Engineering a nanobody against a TrbI F-type domain-containing protein

The target, a TrbI F-type domain-containing protein from Sphingomonadales (possibly one domain of it): MSRELARPREQIVTVRLAETIARFVDAEARAQKDPQEGQARTLAYLKAAEAAVQDMGTGGRVVLVAEAVLAGEVPDATPELERRIAARLSPEKHP

The starting nanobody: QVQLVESGGGLVQPGRSLRLSCAASGYILLLFGMAWYRQAPGKQRELVASISSDGSTNYADSVKGRFTISRDNGKNTVYLQMNSLKPEDTAVYYCNVIGINYWGQGTQVTVSS

The two are predicted to dock like this:
Amino acid sequence: MSRELARPREQIVTVRLAETIARFVDAEARAQKDPQEGQARTLAYLKAAEAAVQDMGTGGRVVLVAEAVLAGEVPDATPELERRIAARLSPEKHP
Amino acid sequence: QVQLVESGGGLVQPGRSLRLSCAASGYILLLFGMAWYRQAPGKQRELVASISSDGSTNYADSVKGRFTISRDNGKNTVYLQMNSLKPEDTAVYYCNVIGINYWGQGTQVTVSS
Repeated sequence: MSRELARPREQIVTVRLAETIARFVDAEARAQKDPQEGQARTLAYLKAAEAAVQDMGTGGRVVLVAEAVLAGEVPDATPELERRIAARLSPEKHP
Repeated sequence: QVQLVESGGGLVQPGRSLRLSCAASGYILLLFGMAWYRQAPGKQRELVASISSDGSTNYADSVKGRFTISRDNGKNTVYLQMNSLKPEDTAVYYCNVIGINYWGQGTQVTVSS
């Protein structure tokens, strides 16, 4: 019984969320696509990013924006964020 | 889950007030500044007011002293208080997420006697 109460380990990681989104926005601007389709892609991206962050925060892990760290070394999980976003935007059939 | 919904528009007489709301769903939008634009028929959209993520505000000269932008992060909502309304303020008002160019559907404001 007592071991269950001694188990919580919060792993704190950071992500560069604003930079990640900015890279997407910059890429959209360079593509010079139809503005209405660009807004739909931006919405899909934001939904994927929010869902990816939620998934990363499961299992006892706390996800912070990189700007929240004032001191100390915290693992940078931005590559994981990017992989999760890409996976959610992949042409995997949903219907 | 990520969307912007404008509300608070309507028909009012000159000199009256309206308060527009832009409700954002999705916590990710809290990372960005928000702006109000307006577009009258046949004209380009123009910036009315903006509030950055740190709370700094900016206003078009035509609305300074009459309009106030504010943000309630607890409700994830940005407001535009519009006082001393004039017929020239008649337009569709849009909220916009600064930096990612994401827009709401707009709310009509009509100032007429």

The site is mostly helical, with hydrophobic residues such as L17, I21, V25, L43 and L46 alongside polar Q39 and E50. In the binder's CDR1 loop, Y27 hydrogen-bonds to target E50, I28 meets L17, I21 and A49, L31 touches L17, and F32 rests on I21. In CDR3, I100 covers target V25 and L46, and Y102 lies against Q39 and L43. From the framework, V2 contacts target L43, L46 and K47, and the W103 backbone hydrogen-bonds to Q39.

Numbering is sequential along each chain, and all mutations are in the binder. The structures and binding effects are computed estimates that only experiments could confirm.

Variant 1. The model's output for Y to H at position 27, I to M at 100 and Y to T at 102 is impaired binding. The original residues engage target E50, V25, L46, Q39 and L43. No reliable pose emerges, and the loss cannot be assigned to one mutation.

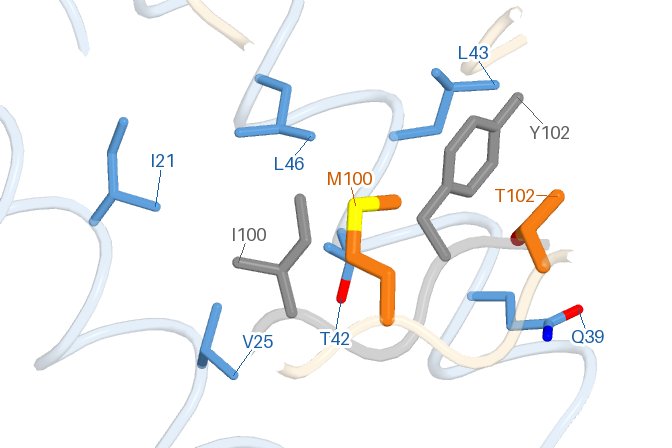
I to M at 100 and Y to T at 102 near target V25, Q39, L43 and L46, with old side chains gray, new ones orange and target residues blue. In every panel, a dashed line is a polar contact in that particular model; the text counts only contacts that most of the models share.

Variant 2. With D to G at position 54, the binder is predicted to bind about as before. Neither residue at this CDR2 position makes a lasting target contact, and the starting design is kept.

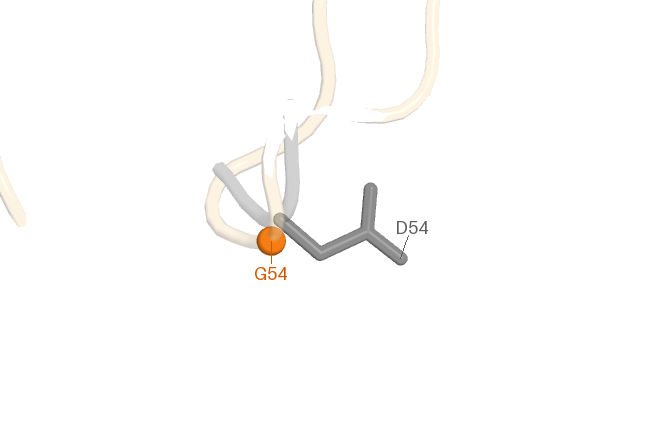
D to G at 54, with no target residue close enough to show.

Variant 3. The binder is changed by Y to H at position 27, F to I at 32 and Y to M at 102. Predicted binding falls. Three large aromatic side chains that meet target E50, I21, Q39 and L43 are replaced together, and the binder's placement becomes uncertain.

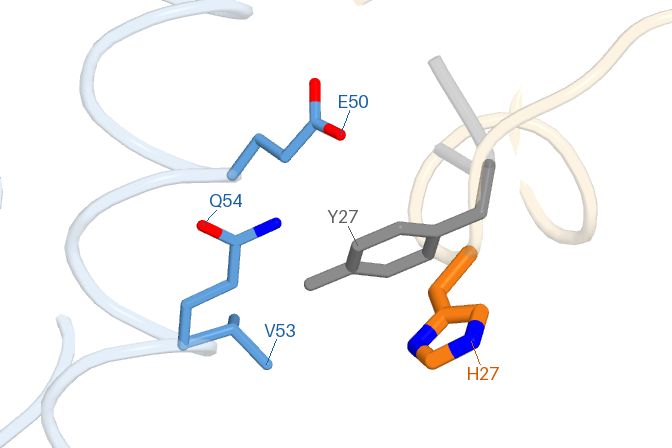
Y to H at 27 beside target E50, V53 and Q54.

Variant 4. For Y to E at position 102, the model reports impaired binding. Glutamate is probably a poor substitute for a ring lying against target Q39 and nonpolar L43, though there is no dependable pose to confirm this.

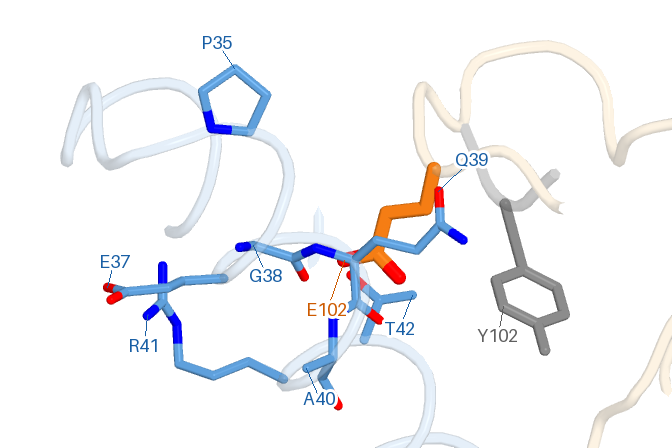
Y to E at 102, overlaid on the earlier pose, near target E37, Q39 and T42.

Variant 5. Carrying L to M at position 30, S to I at 53 and G to R at 99, the binder is predicted to bind far more readily. G99 only grazes target V25, whereas the long R99 side chain packs against A22. Binder I28 gains target L46 and F32 gains A18, although Y27 loses its hydrogen bonds to E50. Positions 30 and 53 make no steady contact, so arginine is a plausible contributor, but its effect is not isolated. This becomes the best design so far, and all three mutations carry forward.

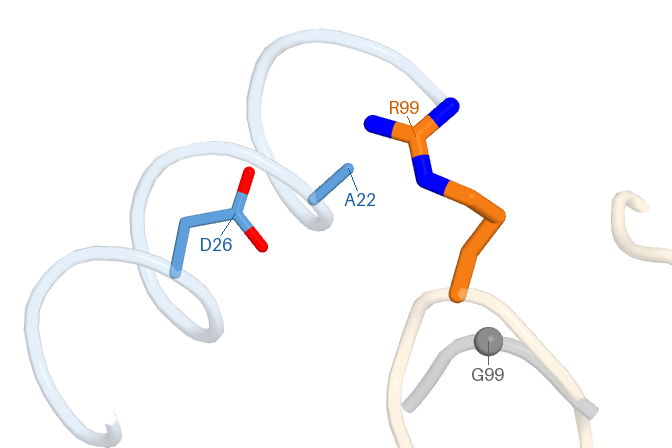
G to R at 99 beside target A22 and D26.

Variant 6. The binder is changed by Y to W at position 102, and modelled binding weakens. Tryptophan meets target Q39 and L43 just as tyrosine does, so the contacts do not explain the loss.

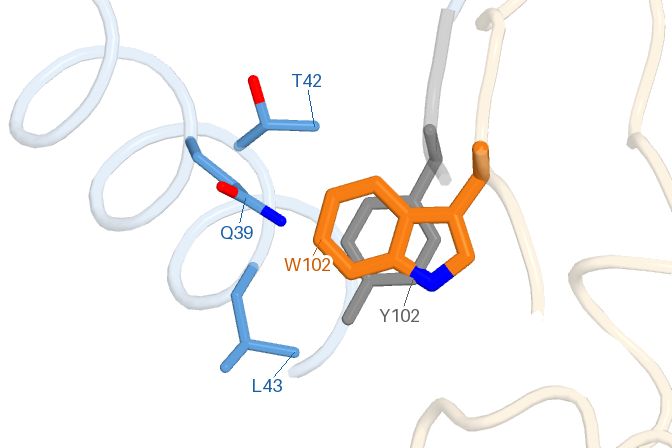
Y to W at 102 with target Q39, T42 and L43.

Variant 7. The model's output for Y to F at position 27, F to L at 32 and Y to E at 102 is greatly impaired binding. F27 packs against target E50, V53 and Q54, its backbone hydrogen-bonding to E50. L32 meets target L46 instead of A18 and I21, and E102 trades packing on Q39 and L43 for a hydrogen bond to Q39. The new contacts apparently cannot repay the lost aromatic packing.

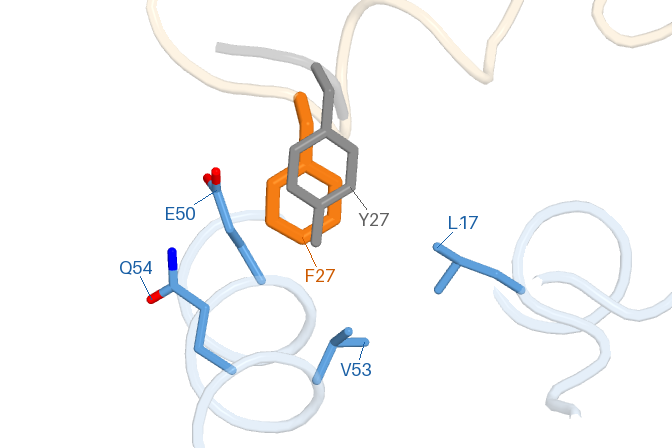
Y to F at 27 among target L17, E50, V53 and Q54.

Variant 8. With I to T at position 100, the binder is expected to bind far less readily. Isoleucine sits against target V25 and L46, while the smaller, polar threonine only brushes I21, V25 and T42. Binder Y27 regains its hydrogen bonds to target E50, suggesting that they matter less than covering this hydrophobic patch.

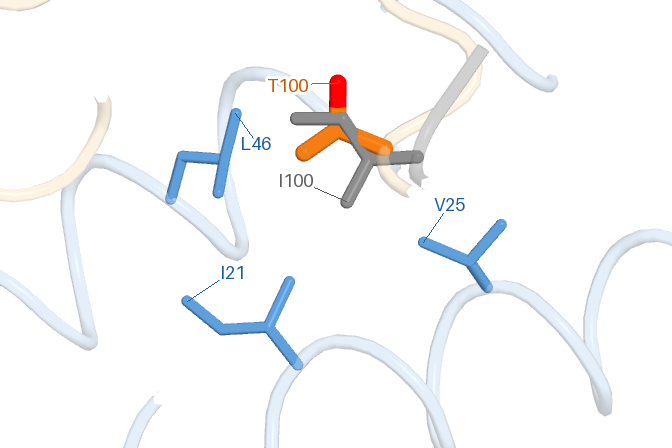
I to T at 100 facing target I21, V25 and L46.

Variant 9. The binder is changed by I to F at position 100. A large predicted impairment follows, with no trustworthy pose. Hydrophobicity alone seems insufficient: a rigid ring may not fit where isoleucine meets target V25 and L46.

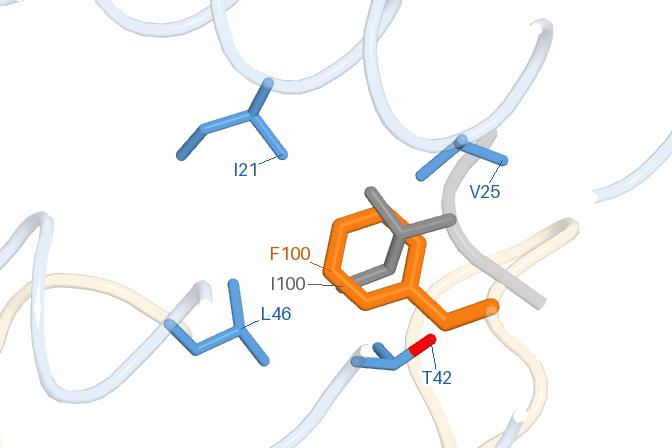
I to F at 100 among target I21, V25, T42 and L46.

Variant 10. For R to H at position 99, the model gives much weaker binding. Histidine gives up target A22 and only skims V25. Binder F32 also loses target A18, and I100 exchanges L46 for T42. Arginine's reach, and perhaps its charge near target D26, may help seat both loops.

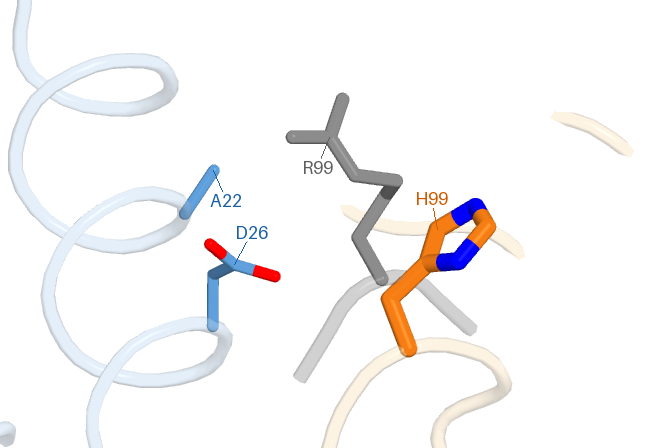
R to H at 99 beside target A22 and D26.

Variant 11. Bearing Y to K at position 27, N to T at 101 and Y to V at 102, the binder is predicted to bind far less readily. K27 keeps only a glancing contact with target E50, T101 loses a faint one with Q39, and V102 retains L43 but not Q39. Binder V2 and I28 lose target L43 and L46 respectively, so the damage may be spread out, even though I28 gains L17.

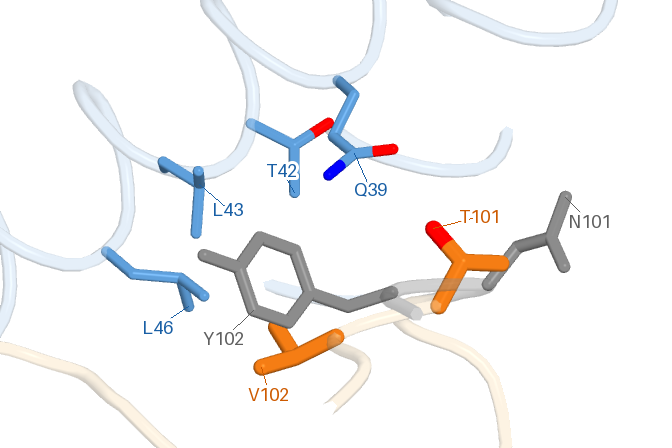
Y to V at 102 and N to T at 101 near target Q39, T42, L43 and L46.

Variant 12. The binder is changed by F to V at position 32. Computed binding drops sharply, and the pose is unresolved. Valine is probably too short to span target A18 and I21 as the ring does.

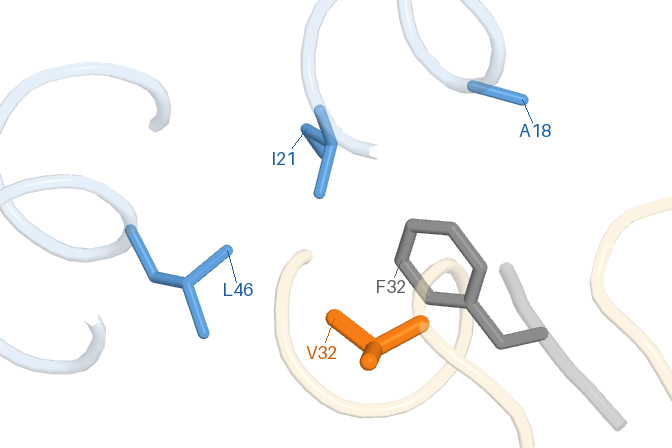
F to V at 32 with target A18, I21 and L46.

Variant 13. The model's output for I to L at position 28, S to T at 52 and S to R at 56 is impaired binding. I28 contacts target I21, L46, A49 and E50, but leucine keeps only L46. Neither CDR2 position steadily touches the target, making the altered branching at 28 the likeliest, though unproven, cause.

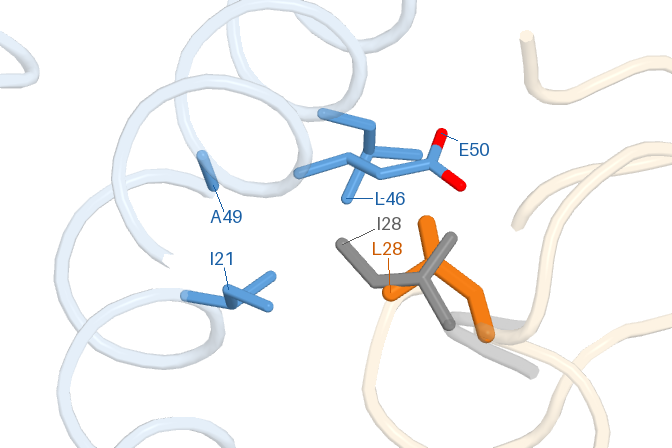
I to L at 28 among target I21, L46, A49 and E50.

Variant 14. With Y to Q at position 27, L to I at 29 and F to Y at 32, the binder is expected to bind far less readily. Of the old residues, only F32 packs firmly, against target A18 and I21. A hydroxyl may suit that nonpolar surface poorly, but three mutations and an uncertain pose leave the cause open.

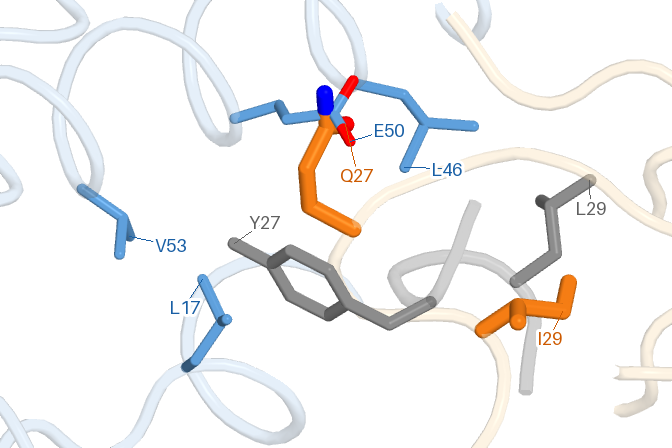
Y to Q at 27 and L to I at 29, overlaid on the earlier pose, near target L17, L46, E50 and V53.

Variant 15. The binder is changed by M to R at position 30, I to S at 53 and R to G at 99. Predicted binding falls steeply, with no reliable pose. Removing the side chain that meets target A22 fits the lesson of variant 10, although the other mutations may contribute.

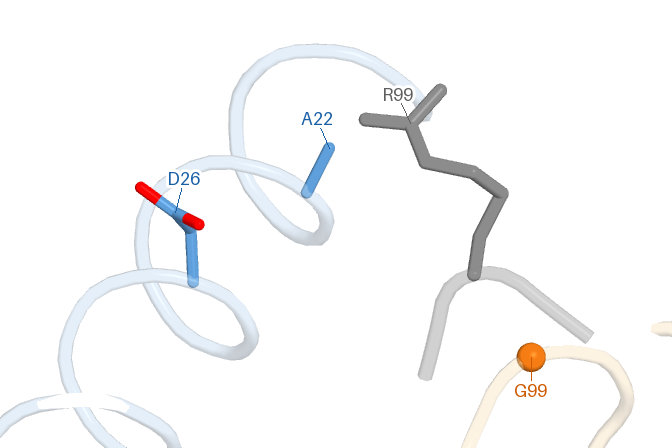
R to G at 99 beside target A22 and D26.

Variant 16. For Y to R at position 27, I to D at 28 and L to M at 31, the model reports greatly impaired binding. I28 lies against target I21, L46, A49 and E50, and L31 against L17. Aspartate among hydrocarbons and beside a glutamate is probably costly, but the variant cannot be placed with confidence.

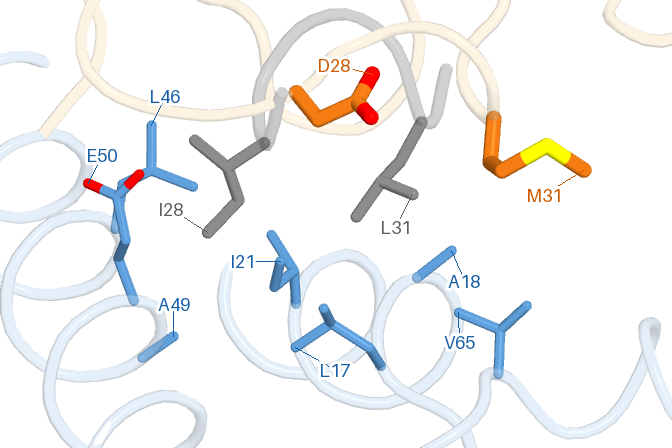
I to D at 28 and L to M at 31, overlaid on the earlier pose, near target L17, I21, L46 and E50.

Variant 17. Carrying I to P at position 98, the binder is predicted to bind more readily. Neither residue holds a target contact, yet binder Y102 gains target T42 and L46 while I28 loses A49. Proline restricts the backbone and may hold CDR3 in a more suitable shape. This variant is carried forward as the best design so far.

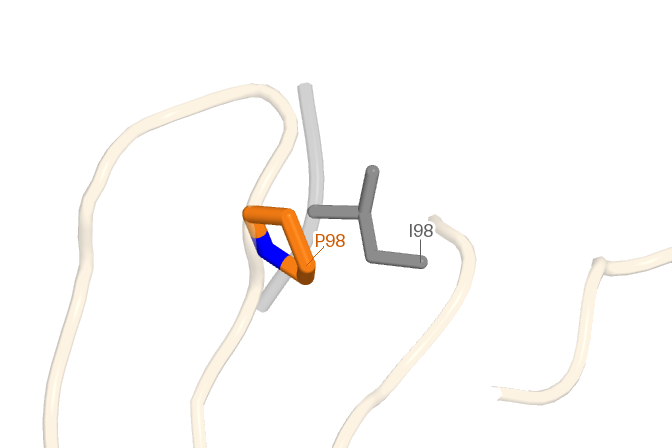
I to P at 98, with no target residue close enough to show.

Variant 18. The binder is changed by L to F at position 29, I to Y at 100 and Y to S at 102. Modelled binding is far weaker, and the pose is uncertain. Tyrosine may crowd target I21, V25 and L46, while serine is probably too small to cover Q39, T42, L43 and L46.

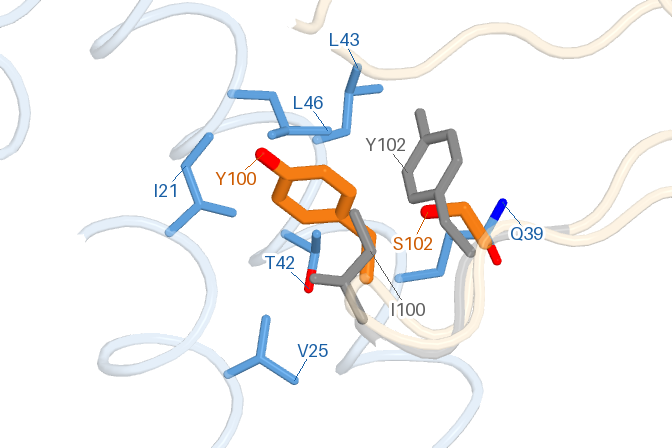
Y to S at 102 and I to Y at 100, overlaid on the earlier pose, near target V25, Q39, L43 and L46.

Variant 19. The model's output for I to L at position 28, L to F at 29 and S to T at 52 is greatly impaired binding. L28 exchanges target I21 for L17, position 29 still only grazes L46, and 52 has no steady contact. Binder I100 loses target L46, and Y102 loses T42 and L43, suggesting that changes in other loops can unseat CDR3.

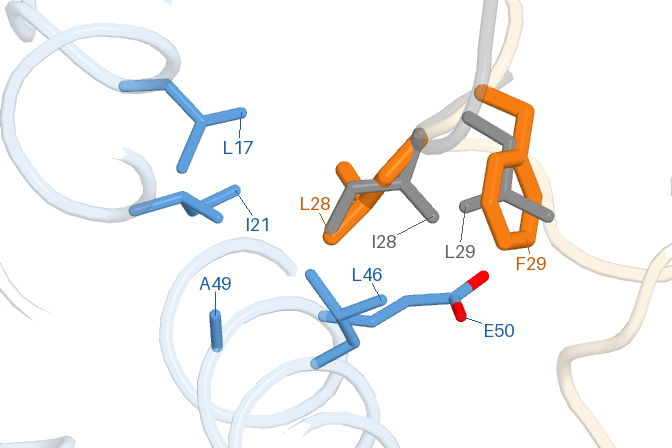
I to L at 28 and L to F at 29 near target L17, I21, L46 and E50.

The best design overall is variant 17, predicted to bind far better than the start. It combines L to M at position 30, S to I at 53, I to P at 98 and G to R at 99.

Its sequence: QVQLVESGGGLVQPGRSLRLSCAASGYILMLFGMAWYRQAPGKQRELVASISIDGSTNYADSVKGRFTISRDNGKNTVYLQMNSLKPEDTAVYYCNVPRINYWGQGTQVTVSS

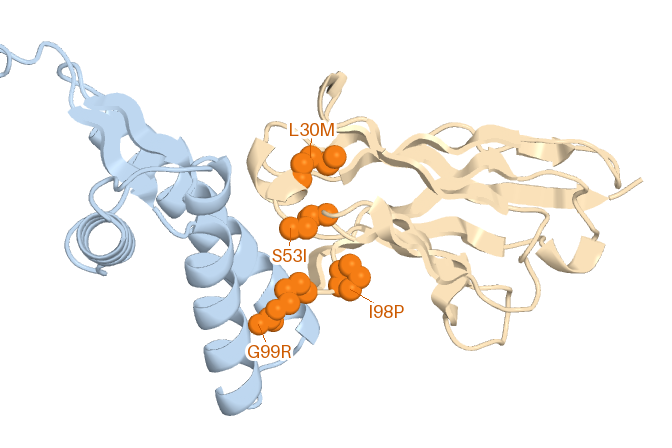
The final complex, with the target pale blue, the binder pale orange and the mutated side chains as orange spheres.

The predictions favor closely fitted hydrophobic side chains on this target's helices. The binder's I28 and I100 share target I21 and L46, with I100 also covering V25. Rings suit position 32, where phenylalanine spans target A18 and I21, and position 102, where tyrosine covers Q39, T42, L43 and L46. A long, positive side chain suits 99: in the final model, arginine rests on target A22 and forms a salt bridge with D26. Binder P98 appears to help indirectly, while V2, L31 and the W103 backbone complete the interface.

The predictions disfavor threonine or phenylalanine at 100, valine at 32, histidine at 99, and glutamate or tryptophan at 102. Replacing I28 also looks risky, though it is tested only alongside other mutations. Overall, they favor preserving hydrophobic packing over trading it for hydrogen bonds to target E50.